# A nanobody on bS6: what each mutation does at the interface

Our target is the small ribosomal subunit protein bS6 from Candidatus Collierbacteria, and our binder is a nanobody, a single antibody domain that grips with three loops, CDR1 to CDR3. Every structure and every change in binding here comes from computation; none has been measured. Residues are numbered sequentially along each chain, not by an antibody scheme.

Target bS6: METQYELIALFPTKMNDIMAEKTLADLSKASKFKVVEVDKWGIKQLAYPIKKETKAYYLRLVIEGGDTKTLANSLKLDESLLRHLLVKSDAKVPAKKAVKVGKETK

Starting nanobody: QVQLVQSGGGLVQAGGSLRLSCAASVRLSSFSMMGWYRQAPGKQRELVADIIRGGILAYADSGKGRFTISRDNAKNTVYLQMNRLKPEDTAVYYCHAKYRGAGGASAWGQGTQVTVSS

Predicted starting complex, target first:
Amino acid sequence: METQYELIALFPTKMNDIMAEKTLADLSKASKFKVVEVDKWGIKQLAYPIKKETKAYYLRLVIEGGDTKTLANSLKLDESLLRHLLVKSDAKVPAKKAVKVGKETK
Amino acid sequence: QVQLVQSGGGLVQAGGSLRLSCAASVRLSSFSMMGWYRQAPGKQRELVADIIRGGILAYADSGKGRFTISRDNAKNTVYLQMNRLKPEDTAVYYCHAKYRGAGGASAWGQGTQVTVSS
């Protein structure tokens, strides 16, 4: 059972959302993480500016199995991010036993 | 099963203030995000404010400068302080939380009516 981590990153709103997702996925995979889940939280207005930006594109990943020290260093050096948060996931998170509603049935 | 129990709300004159509360049945550290949404008649549910782990706050333009989201971890409670209320703030307000693990579900409070009279 691999240790899971939650990675939340904030990008400038002028950055393409596809490129933001690729950036995080590539950094995670280069640090030997498997990407388990991607949540596109969208554009939000920040309470305080970050690097002079008043809005940010929020992207959340759940990742597992990699080298967190290597990833944290890579994230600090990546100038395309406004902010990142890398936190170990709680193994006791209650999982919803919902049957996945079929996405986009016609 | 997490429960989010809301309190507060009601009728207030324009310019007044209200404080909404949302008590969770689990520690707030279980969530990657908590926040408040609102839905006015005939409109889609919209974000009002949220807070993510690490304390980063976001507000919708409509309430920025007037609304403040906060939390009390000892009471497992999230608050929305709403000042200088306007009639256009009239809506049902919902507390929301998302669990921080993979496949984590969202939980929603029952909704609280806020009515602002002119």
């Amino acid at each position: 059972m691999e240790t899971q981590y939650e990675l939340i990153a904030l990008f400038p709103t002028k950055m393409n959302d596809i490129m933001a997702e690729k950036t995080l996925a590539d950094l995670s995979k280069a640090s030997k993480f498997k990407v388990v889940e991607v949540d596109k939280w969208g554009i939000k207005q920040l309470a305080y500016p970050i690097k002079k930006e008043t809005k940010a594109y929020y992207l959340r990943l759940v990742i597992e199995g990699g080298d967190t020290k290597t990833l944290a260093n890579s994230l600090k050096l990546d100038e395309s991010l406004l902010r990142h948060l890398l936190v170990k996931s709680d193994a006791k998170v209650p999982a919803k036993k919902a049957v996945k509603v079929g996405k986009e049935t016609k | 099963q997490v429960q989010l129990v809301q309190s507060g709300g009601g009728l207030v004159q324009a310019g007044g203030s209200l404080r909404l509360s949302c008590a969770a049945s689990v520690r707030l550290s279980s969530f990657s995000m908590m926040g408040w949404y609102r839905q006015a008649p005939g409109k889609q549910r919209e974000l009002v404010a949220d807070i993510i782990r690490g304390g980063i706050l976001a507000y919708a333009d409509s309430g920025k400068g007037r609304f403040t989201i906060s939390r009390d971890n000892a009471k497992n409670t999230v608050y929305l302080q709403m000042n200088r209320l306007k009639p256009e703030d009239t809506a049902v307000y919902y507390c929301h939380a998302k669990y921080r693990g993979a496949g984590g579900a969202s939980a929603w409070g029952q909704g609280t009516q806020v009515t602002v009279s002119s």

The starting design sits across strands of the target, with Trp41 near the centre. From CDR1, the binder's Ser32 hydrogen-bonds to the target's Glu6 and Met33 rests on Trp41. In CDR2, Asp50 forms a salt bridge with the target's Lys44, Ile52 lies against Ile8, Trp41 and Tyr58, and Ile56 covers Leu10 and Arg83. Leu57 and Tyr59 pair backbone to backbone with the target's Ala47 and Gln45. In CDR3, Lys98 reaches Asp39, Tyr99 touches Val93, and Arg100 forms a salt bridge with Asp90.

## Trial 1: Tyr99Trp

We begin in CDR3 with Tyr99Trp. The mutant comes out ahead in the prediction and becomes the best design so far. Tyr99 rests on the target's Val93; Trp99 covers both Val93 and Pro94, and its backbone gains a hydrogen bond to Arg60. Arg100 gives up its packing on Asp90. A likely reason for the gain is tryptophan's larger aromatic surface, which suits a greasy patch of valine and proline.

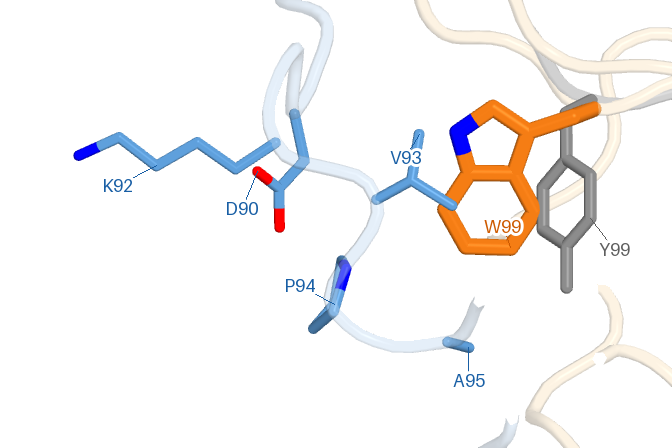
Tyr99Trp in close-up, with the old side chain in gray, the new one in orange and the target's residues, including Val93 and Pro94, in blue. Only one of the repeated predictions is pictured each time, with dashes for its possible hydrogen bonds; the description keeps to bonds found in a majority of the models.

## Trial 2: Arg53Lys + Ile56Phe + Ala58Lys + Tyr59Lys

Four CDR2 mutations arrive together: Arg53Lys + Ile56Phe + Ala58Lys + Tyr59Lys. Computed binding stays about level, so the Trp99 design is kept. The binder now sits differently on the target. Lys53 forms a salt bridge with Asp90 and hydrogen-bonds to the backbone of Lys88, where Arg53 had only slight contacts. Against that, Phe56 loses the hold on Leu10 and Arg83, and Lys58 and Lys59 have no lasting contacts. Perhaps the new charge pairing offsets the lost packing, but the four effects can't be separated.

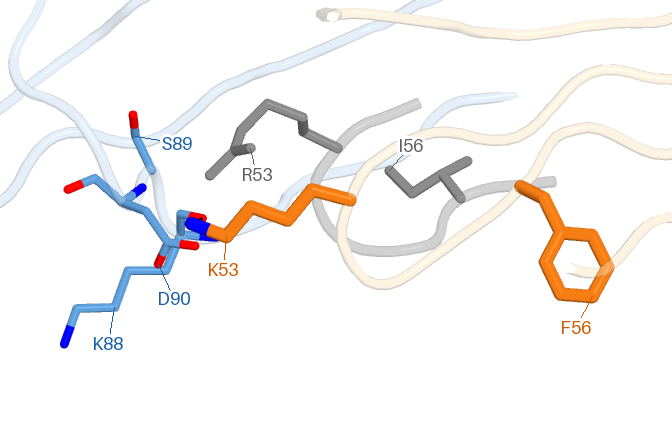
Arg53Lys and Ile56Phe, with the old binder laid onto the new pose, near the target's Lys88, Ser89 and Asp90.

## Trial 3: Tyr59Ser

Now Tyr59Ser, alone. The modelled interface deteriorates, and the mutation is dropped. Tyr59 pairs with the target's Gln45 through its backbone and lays its ring on Ala47. Ser59 keeps only a faint touch on Gln45. The pose shifts too: Arg100 gains a salt bridge with Glu6, while Ile52 loses Tyr58. Serine's small side chain probably can't replace the tyrosine ring's contact with Ala47.

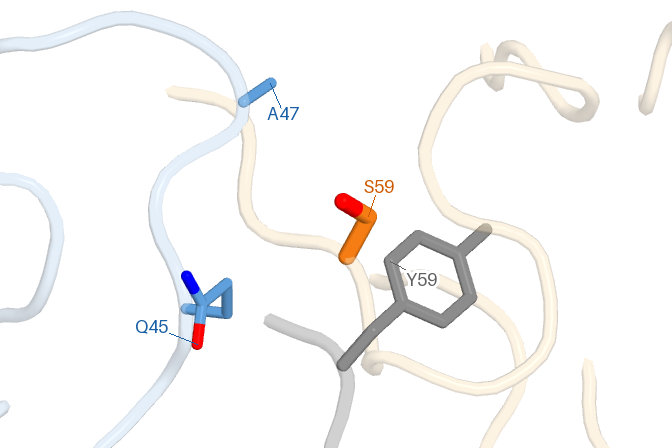
Tyr59Ser beside the target's Gln45 and Ala47.

## Trial 4: Ile52Leu + Gly103Ser

The next pair joins CDR2 and CDR3: Ile52Leu + Gly103Ser. Predicted affinity increases, and both mutations are carried forward. In the best design so far, Ile52 lies on the target's Trp41 and Tyr58; Leu52 turns to Ile8 instead. Gly103 loses a backbone hydrogen bond to Glu37, and Ser103 makes only light contact with Arg60 and Val93. As the pose shifts, Met33 reaches Tyr58 and Arg53 reaches Leu85, although Lys98 loses its salt bridge with Asp39. Leucine against isoleucine is a sensible greasy match, but we can't say which mutation brings the gain.

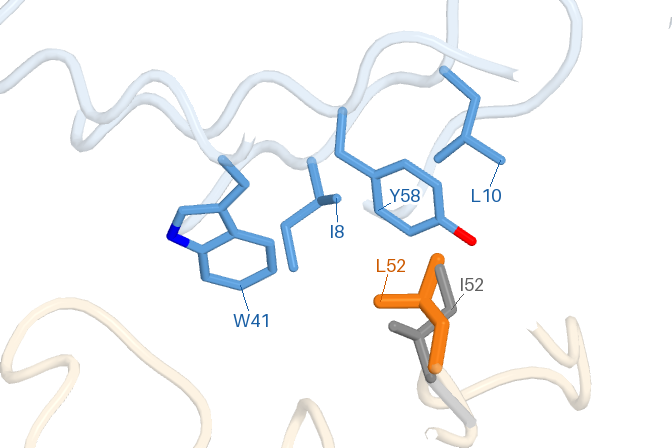
Ile52Leu, with the old binder laid onto the new pose, among the target's Ile8, Leu10, Trp41 and Tyr58.

## Trial 5: Lys98Tyr + Ala105Ser

Back in CDR3, we try Lys98Tyr + Ala105Ser. The pair comes out behind in the prediction and goes no further. Tyr98 still lies on the target's Trp41, as Lys98 did, and residue 105 has no lasting contact either way. The losses are elsewhere: Met33 leaves Tyr58, Ala102 leaves Gln4, and Gly101 loses its backbone hydrogen bond to Glu6. Tyrosine also removes a positive charge from an area containing the target's acidic Glu6 and Asp39, which may contribute.

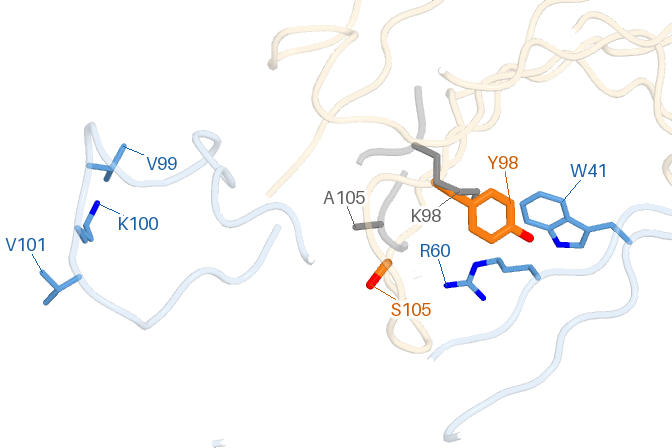
Lys98Tyr and Ala105Ser, with the target's Trp41, Arg60 and Val99 to Val101.

## Trial 6: Ala58Gly

Here is the smallest of changes, Ala58Gly, in CDR2. Predicted affinity decreases sharply, and Ala58 stays. Ala58 rests against the target's Lys44. With Gly58 the model settles on no reliable pose, so there are no new contacts to interpret. Glycine has no side chain to offer Lys44 and makes the loop more flexible; either could plausibly matter.

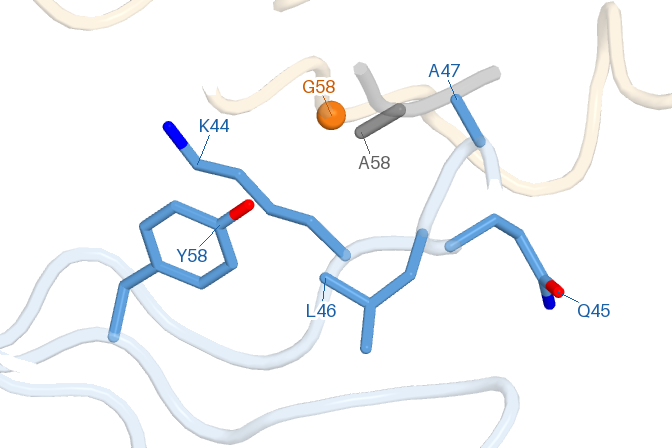
Ala58Gly near the target's Lys44 to Ala47 and Tyr58.

## Trial 7: Tyr59Thr

We return to position 59 with Tyr59Thr. Computed binding goes down by a large margin, so Tyr59 remains. Thr59 keeps the backbone pairing with the target's Gln45 but loses the contact with Ala47. Nearby, Ile56 leaves Ile50 and Arg53 leaves Leu85, while Leu52 gains Tyr58. As with serine in trial 3, the smaller side chain probably gives up useful surface. These contacts don't explain why threonine fares so badly.

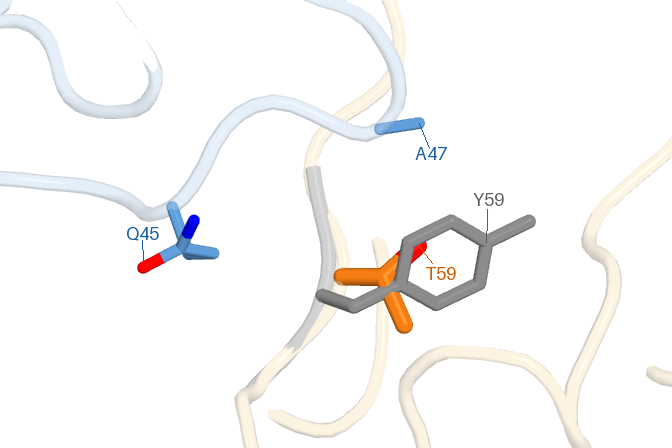
Tyr59Thr beside the target's Gln45 and Ala47.

## Trial 8: Ile56Trp + Ser106Tyr

Two large aromatic residues go in: Ile56Trp + Ser106Tyr. The modelled interface deteriorates badly, and neither is kept. On paper, contacts are gained. Trp56 holds Leu10 and Arg83 and adds His84 and Leu85, though it loses Ile50; Tyr106 hydrogen-bonds to the target's Trp41. But the pose shifts, and Met33, Arg53 and Arg100 lose packing. The added bulk may push the rest of the binder out of place, and we can't tell which residue is responsible.

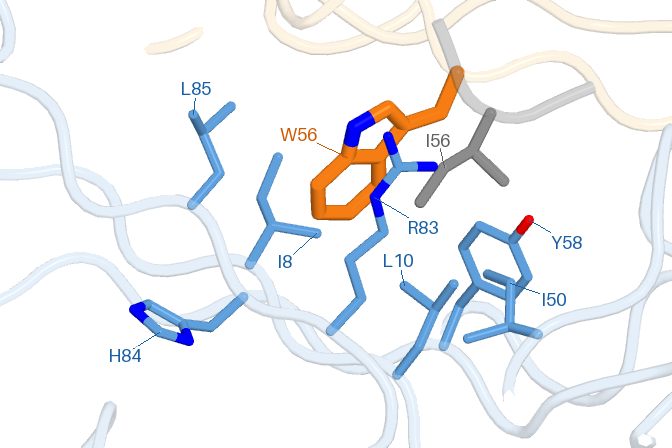
Ile56Trp among the target's Leu10, Ile50, Arg83, His84 and Leu85.

## Trial 9: Ala105Tyr

At the edge of CDR3 comes Ala105Tyr. Computed binding hardly changes, and the best design so far stands. Ala105 has no steady partner; Tyr105 finds the target's Lys97, and Trp99 regains Val93. One plausible reading is that a contact with a single lysine at the rim adds little.

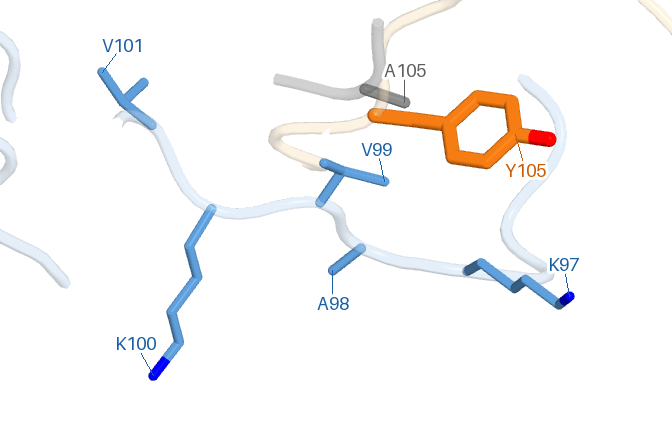
Ala105Tyr near the target's Lys97 to Val101.

## Trial 10: Leu57Asp + Ala58Thr + Lys98Gln + Gly101Ala

This trial changes four contact positions: Leu57Asp + Ala58Thr + Lys98Gln + Gly101Ala. The design comes out far behind in the prediction and is set aside. Before, Leu57 pairs with and covers the target's Ala47, Ala58 touches Lys44, Lys98 lies on Trp41, and Gly101's backbone bonds to Glu6 and Arg60. Afterwards no pose is trustworthy. A charged aspartate replacing greasy leucine beside Ala47 is an obvious suspect, but nothing here isolates it.

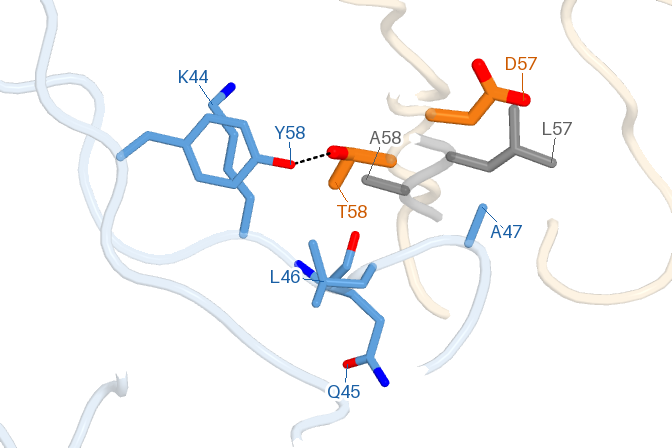
Leu57Asp and Ala58Thr near the target's Lys44 to Ala47 and Tyr58.

## Trial 11: Ile56Trp + Gly101Lys

Trp56 returns with a new partner: Ile56Trp + Gly101Lys. Predicted affinity drops steeply, and the best design so far is unchanged. Ile56 had rested on the target's Leu10, Ile50 and Arg83, while Gly101 bonded through its backbone to Glu6 and Arg60. Again the model offers no dependable pose. Lysine puts a long, charged side chain where glycine has none, close to the target's own positive Arg60, which may hurt; Trp56 may share the blame.

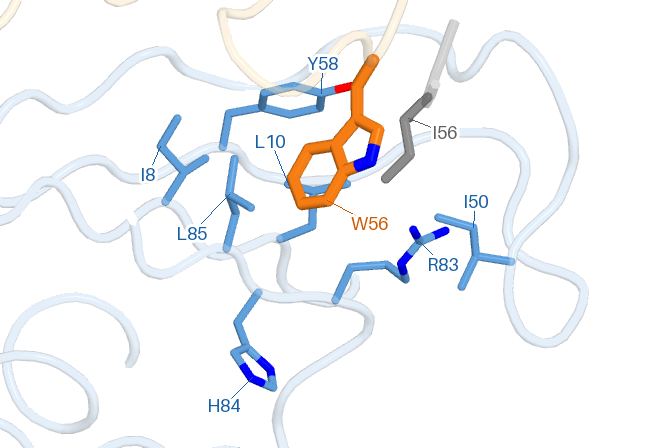
Ile56Trp among the target's Leu10, Ile50, Arg83, His84 and Leu85.

## Trial 12: Leu57Ala

Next is a trim in CDR2, Leu57Ala. Computed binding goes up, and Ala57 joins the best design so far. The backbone pairing with the target's Ala47 survives; only the leucine side chain's packing disappears. With a shift in pose, Asp50 rests on Lys44, Leu52 on Tyr58 and Lys64 on Gln45, while Arg53 leaves Leu85. The smaller side chain perhaps lets neighbouring residues settle closer.

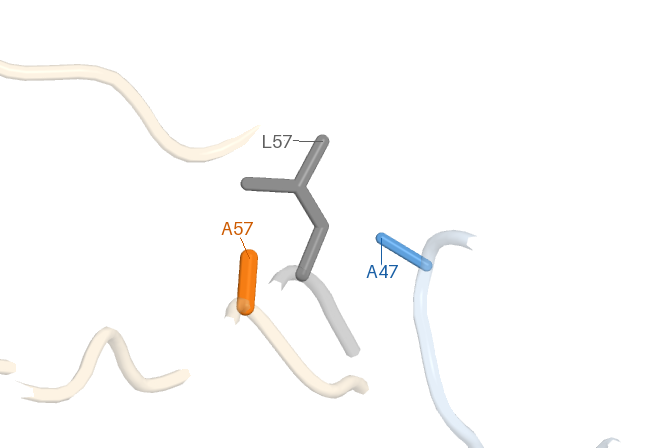
Leu57Ala beside the target's Ala47.

## Trial 13: Ala57Met

Does a longer greasy side chain help at the same place? The mutation is Ala57Met, and the prediction puts it roughly level, so Ala57 stays. Met57 keeps the backbone pairing and adds packing on the target's Ala47 and Tyr48. That extra surface brings no predicted gain, which suggests that the backbone pairing matters more here than side-chain size.

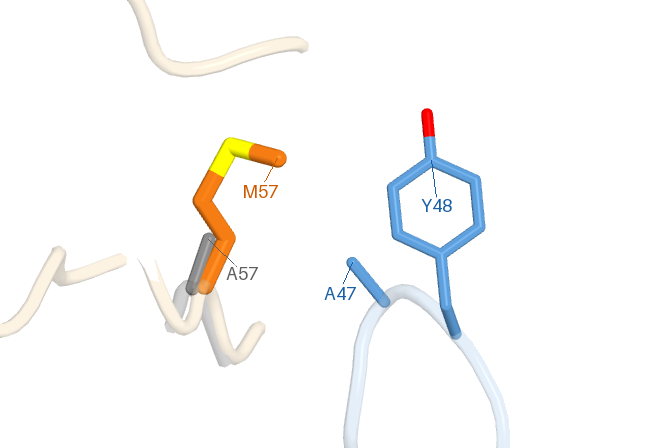
Ala57Met beside the target's Ala47 and Tyr48.

## Trial 14: Lys98Arg

In CDR3 we swap one positive charge for another, Lys98Arg. There is no clear change in predicted affinity, and Lys98 is retained. Both side chains lie on the target's Trp41 and Arg60, and both put positive charge near Arg60. Arg98 loses the salt bridge that Lys98 makes with Glu6. The preserved charge may explain why so little changes overall.

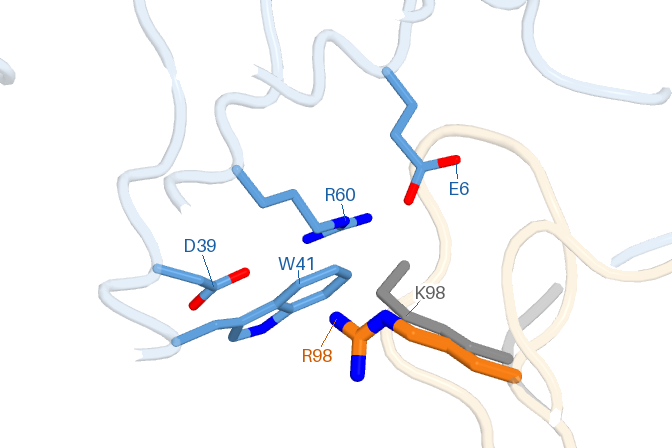
Lys98Arg with the target's Glu6, Asp39, Trp41 and Arg60.

## Trial 15: Ile56Thr + Ala58Ser + Tyr59Ser + Lys98Arg

Four mutations come together: Ile56Thr + Ala58Ser + Tyr59Ser + Lys98Arg. The modelled interface improves, and all four are carried forward. Thr56 only grazes residues that Ile56 held firmly. Ser58 still touches the target's Lys44, and Ser59 keeps the backbone pairing with Gln45 without the packing on Ala47. Arg98 now forms salt bridges with both Glu6 and Asp39. That charge pairing is a reasonable partial explanation, but Lys98Arg alone changed little and Tyr59Ser alone fell behind in an earlier design, so the gain seems to depend on the combination.

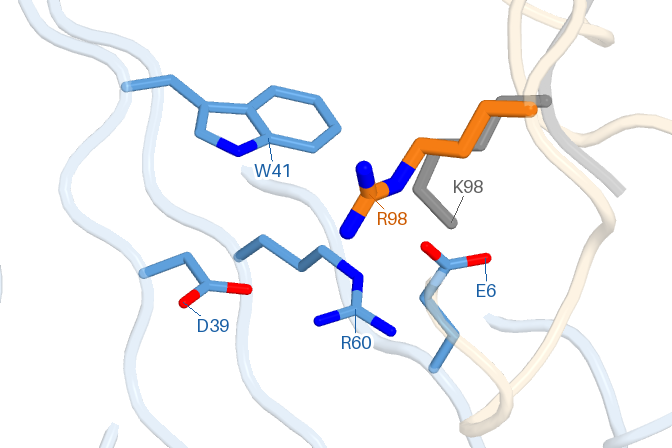
Lys98Arg with the target's Glu6, Asp39, Trp41 and Arg60.

## Trial 16: Leu52Val

One carbon comes off in CDR2: Leu52Val. The mutant falls far behind in the prediction, and Leu52 stays. Leu52 lies on the target's Ile8 and Tyr58; Val52 keeps Tyr58 and picks up Trp41 but loses Ile8. The pose shifts, and Arg98 loses its salt bridge with Glu6. Valine is probably too short to fill the same space.

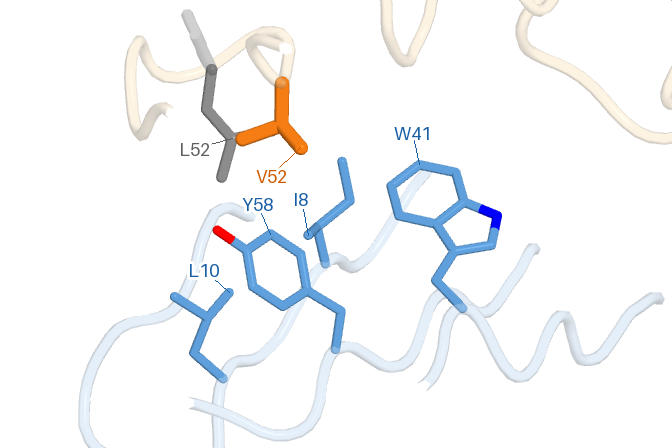
Leu52Val among the target's Ile8, Leu10, Trp41 and Tyr58.

## Trial 17: Ser58Ala + Gly104Met

Finally, Ser58Ala + Gly104Met. Computed binding goes down, and neither mutation is adopted. Ala58 actually touches more of the target, adding Leu46 and Tyr58 to Lys44, while Met104 makes only fleeting contacts. Arg98, however, loses its salt bridge with Asp39. That lost charge pairing may weigh against the added packing, but the two mutations remain entangled.

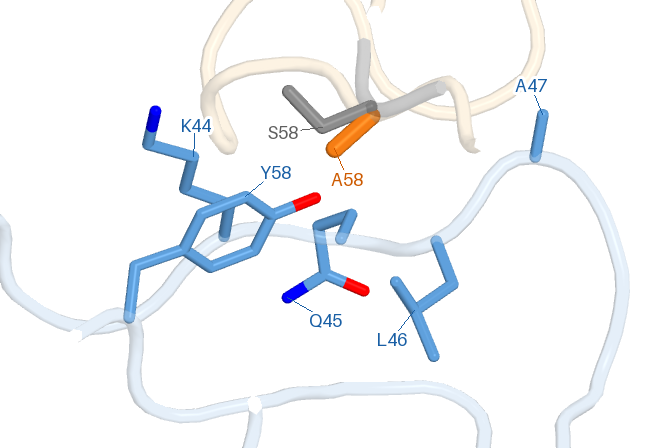
Ser58Ala near the target's Lys44 to Ala47 and Tyr58.

## Where we end up

The best design overall is the one from trial 15, and it is predicted to bind far better than the start. It carries Ile52Leu, Ile56Thr, Leu57Ala, Ala58Ser, Tyr59Ser, Lys98Arg, Tyr99Trp and Gly103Ser.

Final nanobody: QVQLVQSGGGLVQAGGSLRLSCAASVRLSSFSMMGWYRQAPGKQRELVADILRGGTASSADSGKGRFTISRDNAKNTVYLQMNRLKPEDTAVYYCHARWRGASGASAWGQGTQVTVSS

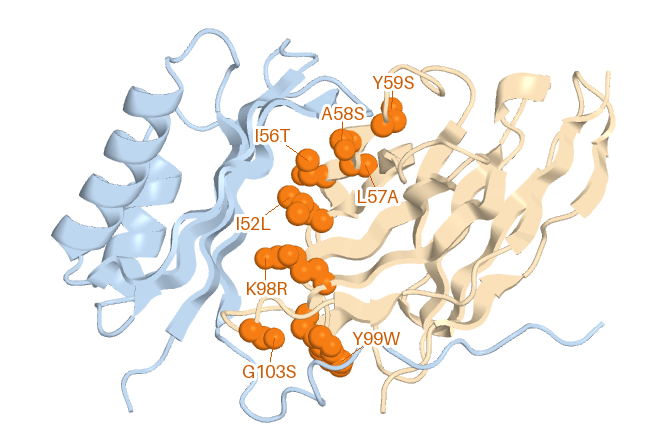
The whole final complex, with the target in pale blue, the binder in pale orange and the side chains that differ from the start as orange spheres.

## What this target wants from a binder

The predictions favor a greasy side chain of the right length at position 52, facing the target's Ile8 and Tyr58: leucine serves, valine falls far short. At 99, tryptophan suits Val93 and Pro94. At 98, they favor a positive charge that lies on Trp41 and can reach Glu6 and Asp39; lysine and arginine are near equals alone, while the designs with tyrosine or glutamine there fare worse, though each carries other mutations.

Positions 57 and 59 pair through their backbones with Ala47 and Gln45. At 57, alanine is enough and methionine adds nothing. At 59, losing tyrosine alone is costly, yet serine works within the trial 15 combination, so its neighbours matter. At 58, a small side chain beside Lys44 looks best; glycine is strongly disfavored, and serine's advantage over alanine is unproven.

What to avoid is less certain, because the evidence comes from combinations. Tryptophan at 56 appears in two designs that fall far behind, and so do replacements of Gly101, whose backbone bonds to Glu6 and Arg60. The broader lesson is that added contact is not added affinity: the predictions favor side chains that fit while leaving the backbone pairing and the charges around Arg98 undisturbed.